# Designing a minibinder for a halobacterial DUF1854 domain-containing protein

Target sequence: MTDGYYPTADVDRIDVETDGTRVVLTKVRTPTGARIQVEHDELGRTCLDAIELEALTWQDADFFEELIDDEYEFREVDPAPKSVADLQITNEYAIARLRRSDDGKSVWLTAPKMGYGTVVDARVLAALIDEPKTFFSELLRTPYGPDDDDDVHVF

Starting binder: MSKEELIEKLKELAKKKGIKKYFLKRIALMVVRYYEEEAAEEFLEKLFGISEEEAEEVKDAIIEHFYDRYR

Predicted complex (target, then binder):
Amino acid sequence: MTDGYYPTADVDRIDVETDGTRVVLTKVRTPTGARIQVEHDELGRTCLDAIELEALTWQDADFFEELIDDEYEFREVDPAPKSVADLQITNEYAIARLRRSDDGKSVWLTAPKMGYGTVVDARVLAALIDEPKTFFSELLRTPYGPDDDDDVHVF
Amino acid sequence: MSKEELIEKLKELAKKKGIKKYFLKRIALMVVRYYEEEAAEEFLEKLFGISEEEAEEVKDAIIEHFYDRYR
């Protein structure tokens, strides 16, 4: 069932393959909410929270090239939810929407709450499998978002 | 520590690392998420550049005040 603003097909899985690297994305549920599981036949698997996926949308070309140790065709995606996502997960602060590209070589990852979107491919996703959870701490050091000079509600 | 003391502590730590206050809720949620994987203290140590003892204190306070909200 579609929620109006953030429609999703909620498919069983997304298969994406880039330059011989193949990963499978599925939605899994844990005691503290839904995750996107990224699985690679040889590397294993990791589960990503909506905030971790959102943080990937804030990154630039250098981040992705360093992550995969190779050239990367960096592309931004309009975060507006104009199309049906294949998979979506949410928590209190973030929505992460995933749509497999038509050629199956990438995933359009959008985070409408922060207003960003990026293209990730299977090499990026596979590289995350071996990263420790502390990897994402560096991604949260970002200049994006509202300025701190106002009294914003922080909790 | 009290919730108010925790919030002020988090604001101070975020300021030192150039992290916008807007993200403090996300940080608290991620601490709850990483707590289940026994990684919350290491996450906070790396994020804020603080000692293991200070990270444990902050983690315990976040869990005390926010765990039920975010679990």
């Amino acid at each position: 069932m579609t929620d109006g603003y953030y429609p999703t097909a909620d498919v069983d899985r997304i298969d994406v393959e880039t330059d011989g690297t193949r990963v499978v994305l599925t939605k899994v549920r844990t005691p503290t909410g839904a995750r996107i599981q990224v699985e690679h036949d040889e590397l294993g698997r990791t589960c990503l929270d909506a905030i971790e996926l959102e943080a990937l949308t804030w990154q630039d070309a250098d981040f992705f090239e360093e992550l995969i140790d190779d050239e990367y065709e960096f592309r931004e995606v309009d975060p507006a939810p104009k199309s049906v996502a294949d998979l979506q997960i949410t928590n209190e602060y973030a929505i992460a929407r995933l749509r497999r590209s038509d050629d199956g070589k990438s995933v359009w990852l959008t985070a409408p709450k922060m207003g960003y979107g990026t293209v990730v491919d299977a090499r990026v996703l596979a590289a995350l499998i071996d990263e420790p959870k502390t990897f994402f701490s560096e991604l949260l050091r970002t200049p994006y978002g509202p300025d701190d000079d106002d009294d914003v509600h922080v909790f | 520590m009290s919730k108010e003391e925790l919030i002020e502590k988090l604001k101070e730590l975020a300021k030192k690392k150039g992290i916008k206050k807007y993200f403090l809720k996300r940080i608290a949620l991620m601490v709850v998420r990483y707590y289940e994987e026994e990684a919350a203290e290491e996450f906070l140590e790396k994020l804020f550049g603080i000692s293991e003892e200070e990270a444990e204190e902050v983690k315990d306070a976040i869990i005390e005040h926010f765990y039920d909200r975010y679990r």

All structures and binding outcomes here are computed predictions, not measurements.

## Hydrophobic patches and the target's tail

Q: With the starting binder as the template, could F23->Q and L47->N cost it some grip on the target?

A: Yes, the predicted grip loosens sharply. F23 rests against target W58, M114 and Y144, and L47 against target S137 and L140. The new design cannot be placed reliably. These largely hydrophobic patches probably disfavor polar amides, though either change could be responsible.

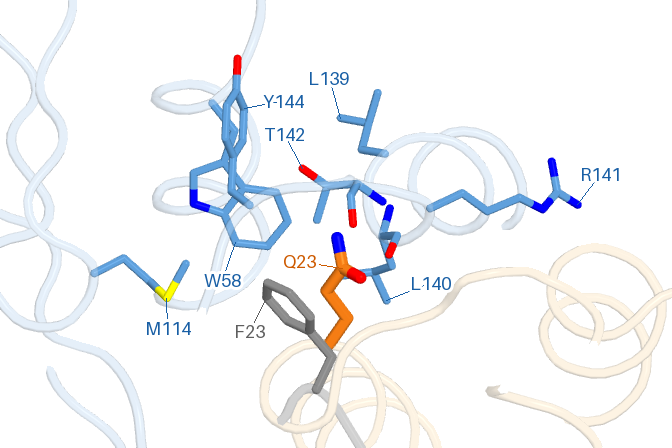
F23->Q overlaid on the template's pose near target W58, M114 and Y144, with the old side chain gray, the new orange and target residues blue. The close-ups each come from a single predicted structure, whose polar contacts are dashed; the text goes by what most predictions agree on, which may be fewer bonds.

Q: Is binding enhanced by I7->L?

A: No, predicted binding is essentially unaltered, so I7 stays. Both side chains reach target F155 from helix 1, suggesting that either hydrophobic shape serves.

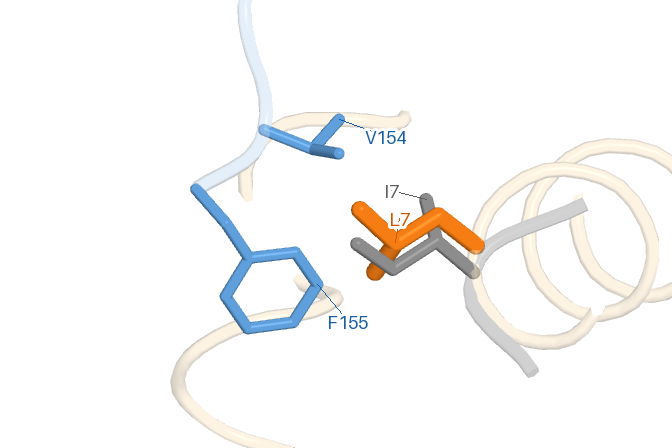
I7->L beside target V154 and F155.

Q: How does a design with K20->P and K25->Y fare against the template?

A: It is predicted to fare far worse. Loop residue K20 forms a salt bridge with target D147 and hydrogen bonds to the target backbone at P143 and G145. K25 lies against target Y93, V154 and F155. No dependable pose emerges, perhaps because of lost charge, proline's rigidity or tyrosine's bulk.

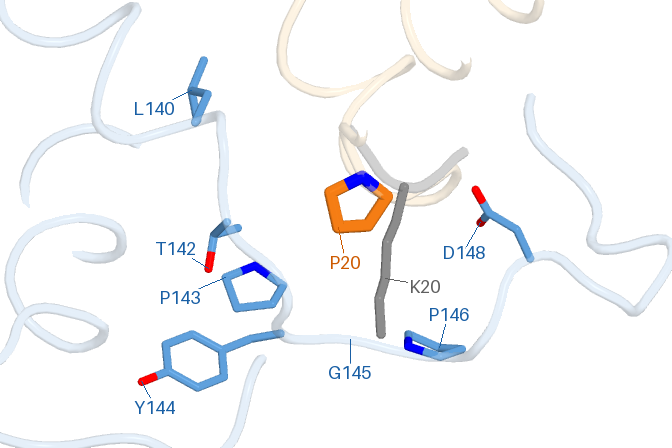
K20->P overlaid on the template's pose near target P143, G145 and D148.

Q: Could L24->P, E36->K and R69->D cost the binder some grip?

A: Yes, the modelled grip loosens greatly. L24 meets target V154 and F155, E36 hydrogen-bonds to target T32, and R69 grazes target E92 and Y93. The new contacts are uncertain. Proline may disrupt helix 2, but its effect cannot be separated from the two charge reversals.

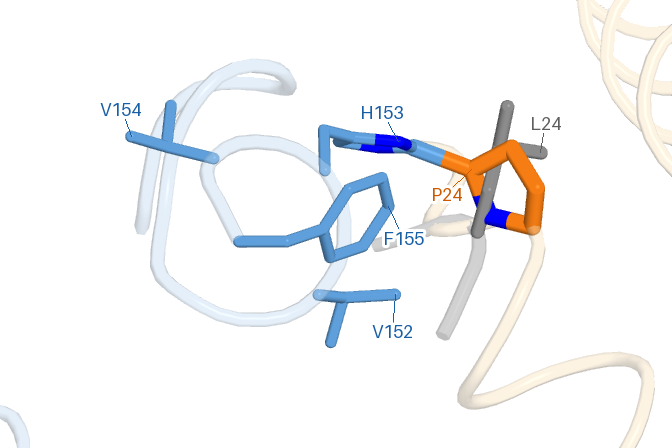
L24->P beside target V154 and F155.

## Polar and charged surfaces

Q: Is binding enhanced by R33->H?

A: Yes, predicted binding is greatly enhanced, and this design becomes the template. On helix 2, R33 forms a salt bridge with target D49 but sits near the positive target R35. H33 hydrogen-bonds to both and still touches target T32. The smaller, mostly neutral histidine plausibly relieves repulsion while satisfying both neighbors.

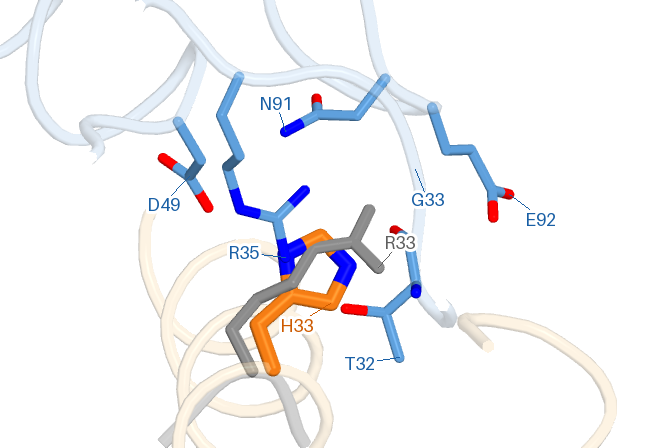
R33->H among target T32, R35 and D49.

Q: How does a design with K21->L and K46->H compare with the template?

A: It fares better in the prediction, and both changes are carried forward. On helix 2, L21 keeps the lysine's packing and backbone hydrogen bond with target D148. On helix 3, H46 keeps contact with target T134 and R141 but leaves target S137 and E138. These contacts do not explain the gain, and neither change can be credited alone.

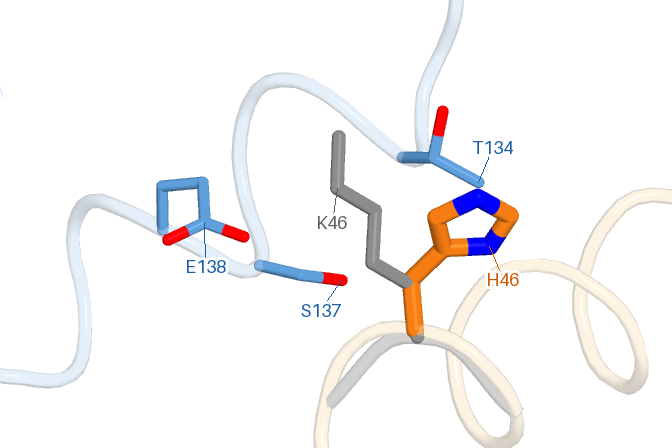
K46->H beside target T134, S137 and E138.

Q: Could L21->F weaken the binder's grip?

A: Yes, the computed grip loosens drastically. L21 sits against target D148, whereas the F21 design has no trustworthy placement. Since lysine and leucine both fit, a rigid ring may be too bulky here.

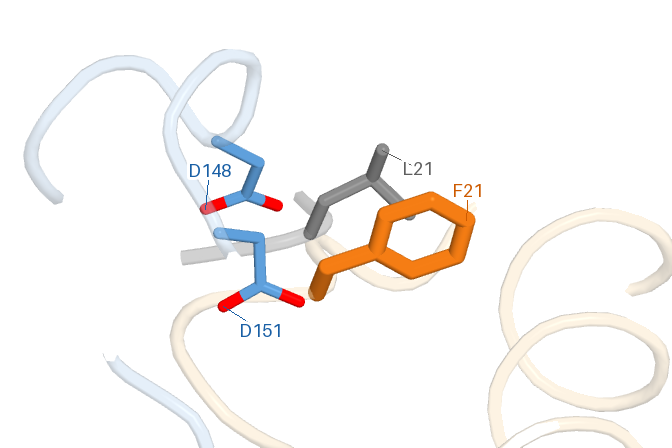
L21->F near target D148 and D151.

Q: Does E37->D enhance binding?

A: No, predicted binding is greatly diminished. E37, on helix 2, only brushes target K133, and the shorter aspartate makes no lasting contact. So small a difference does not explain so large a loss.

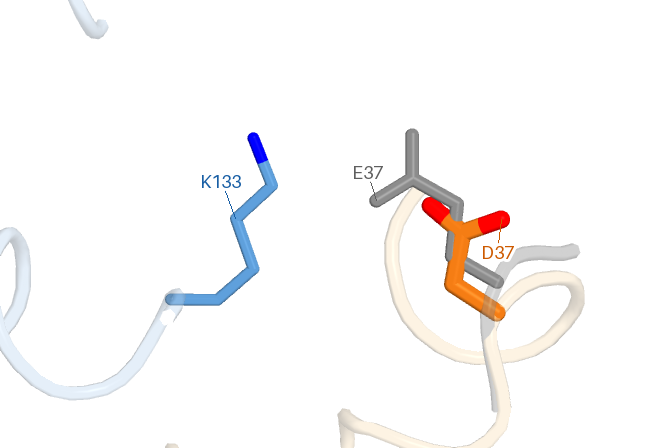
E37->D near target K133.

Q: How does Y34->W fare compared with the template?

A: It is predicted to fare much worse. Both rings reach from helix 2 to target E52 and K133, but tryptophan loses the hydrogen bond to E52, and binder M30 loses contact with target L140. Tyrosine's size and hydroxyl appear well matched to this polar spot.

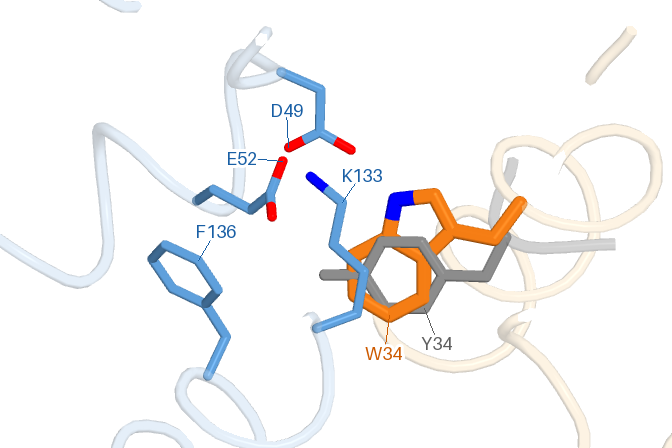
Y34->W beside target E52 and K133.

## Interface edges and the face of helix 2

Q: Could I19->K cost the binder some grip?

A: Yes, the predicted grip loosens severely. Loop residue I19 lightly touches target L140 and R141, and the K19 design has no clear pose. Lysine might repel that arginine or unsettle the binder's loop.

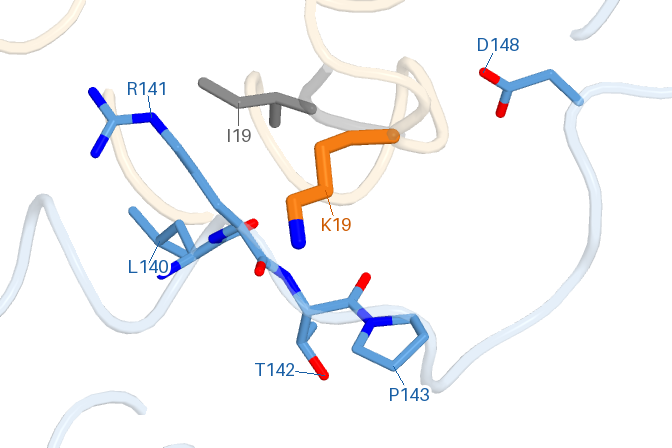
I19->K overlaid on the template's pose near target L140 and R141.

Q: Is binding enhanced by A39->S?

A: No, modelled binding is essentially unaltered, and the template keeps alanine. Either small residue on helix 3 touches target K133, so the hydroxyl seems to add little.

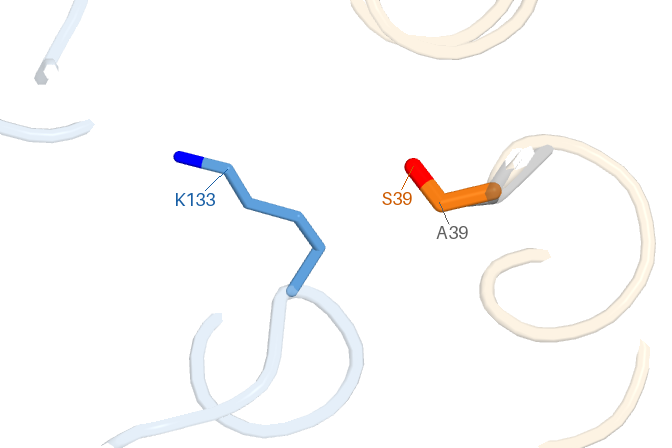
A39->S beside target K133.

Q: How does a design combining Y22->M, A39->E and R69->W fare?

A: It is expected to fare far worse than the template. There, Y22 lies against target M114 and P146, A39 touches target K133, and R69 now forms a salt bridge with target E92 and a hydrogen bond with target Y93. The new arrangement is unresolved. Lost ring packing, crowding or the missing charge pair could each contribute.

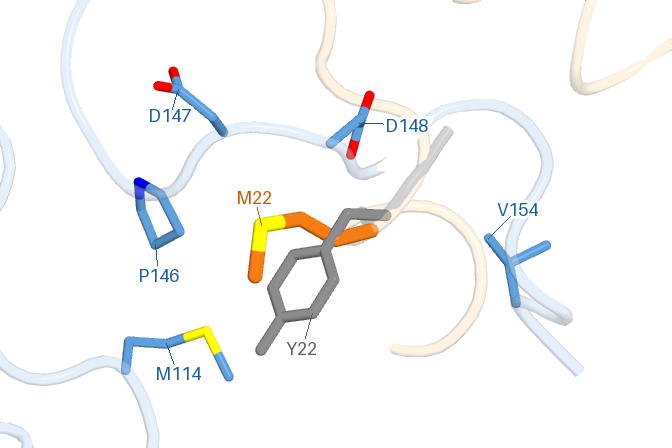
Y22->M near target M114 and P146.

Q: Could R26->H loosen the binder's grip?

A: Yes, the computed grip is much looser. From helix 2, R26 forms a salt bridge with target E54, hydrogen-bonds to the backbone of target Y93, and touches target I51, Y93 and M114. H26 retains only the packing against I51 and Y93. Unlike position 33, this site seems to need arginine's reach and charge.

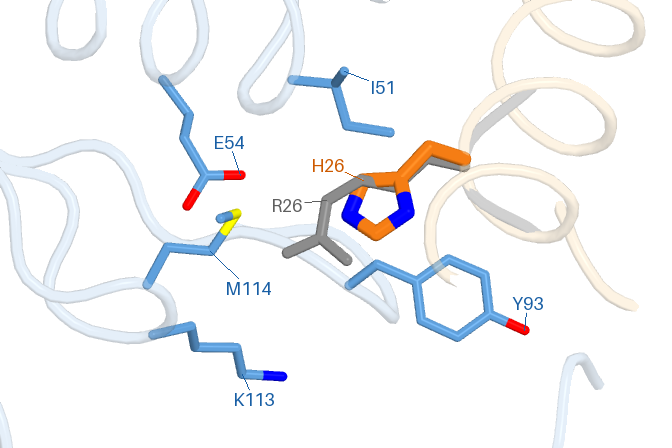
R26->H among target I51, E54, Y93 and M114.

## Around target T32 and K133

Q: Is binding enhanced by E36->N together with R71->W?

A: No, predicted binding is greatly diminished. In the template, E36 skims target T32, and the terminal R71 skims target P31 and T32. The new design cannot be positioned with confidence, and these faint contacts leave the cause unclear.

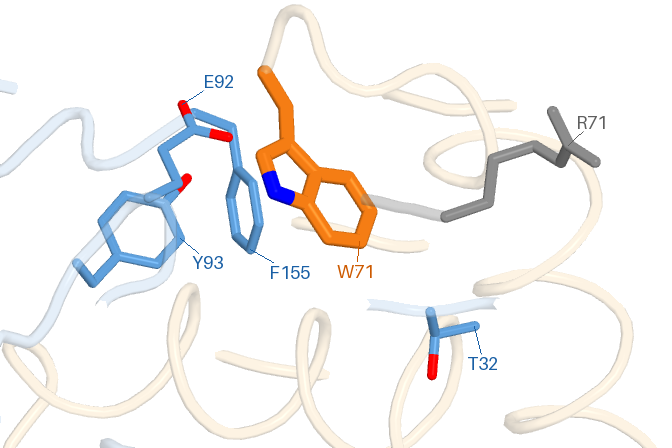
R71->W overlaid on the template's pose near target T32, E92 and Y93.

Q: How does E37->M fare against the template?

A: It fares worse in the prediction. Methionine makes fuller contact with target K133, but binder R26, H33 and Y70 lose packing against target M114, T32 and E92, respectively. Since aspartate also falls short, glutamate's length and charge may both matter.

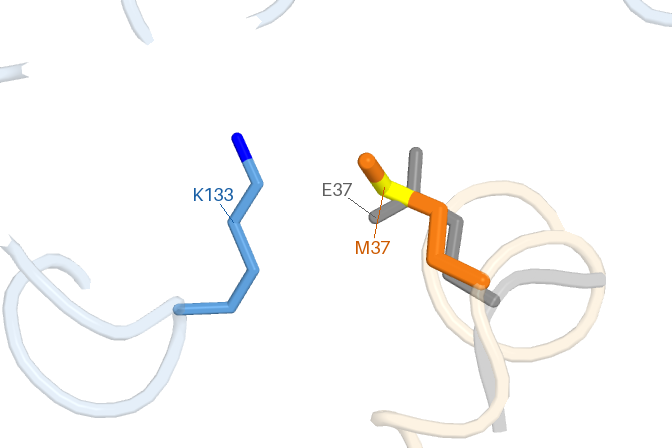
E37->M beside target K133.

Q: Could E38->G, A39->S and A61->G cost the binder some grip?

A: No, the predicted grip tightens, and all three changes are kept. Positions 38, in a loop, and 61, on helix 4, make no lasting target contact before or after, while S39 still touches target K133. Elsewhere, E36 gains a hydrogen bond to target T30, V32 meets target T32, and H33 shifts its packing from target T32 to D49. Because A39->S alone makes little difference, one or both glycines may help the helices settle differently, perhaps together with the serine.

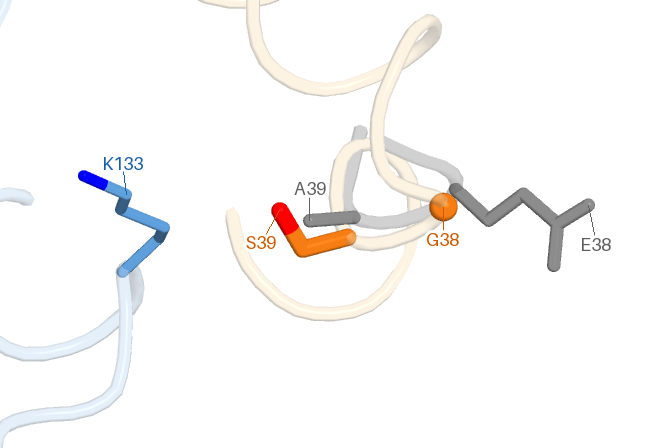
A39->S and E38->G, shown with target K133.

## What the target wants

The best predicted design overall carries K21->L, R33->H, E38->G, A39->S, K46->H and A61->G. Its interface is modelled with confidence, and it is expected to bind far better than the start.

Final binder: MSKEELIEKLKELAKKKGIKLYFLKRIALMVVHYYEEGSAEEFLEHLFGISEEEAEEVKDGIIEHFYDRYR

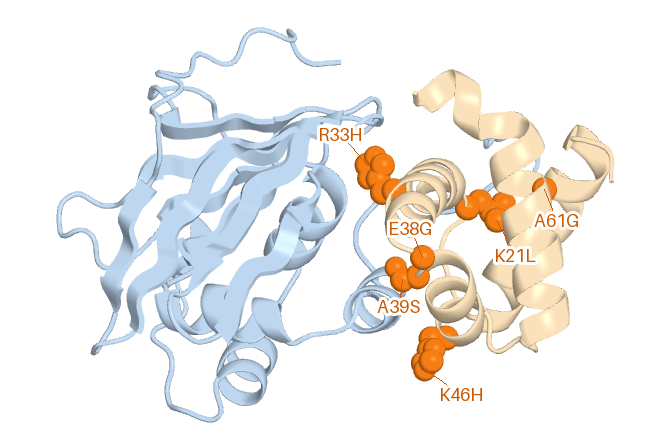
The final complex, with the target pale blue, the binder pale orange and side chains that differ from the start as orange spheres.

The predictions favor an interface built around binder helix 2. They prefer a long, positive R26 for target E54, a mostly neutral H33 beside target R35 and D49, and a hydrogen-bonding Y34 for target E52. Aromatic Y22 and F23 cover target M114, while hydrophobic I27, M30, F43 and L47 gather around target L140. Binder L24 and either isoleucine or leucine at position 7 hold target F155, and positive K20 pairs with target D147.

At the binder's edges, the predictions favor keeping I19 and E37 and accept alanine or serine at 39. They disfavor lysine at 19, larger rings at 21 or 34, and arginine beside target R35. Less certainly, because these changes come in combinations, they also argue against proline at 20 or 24 and polar amides at 23 or 47.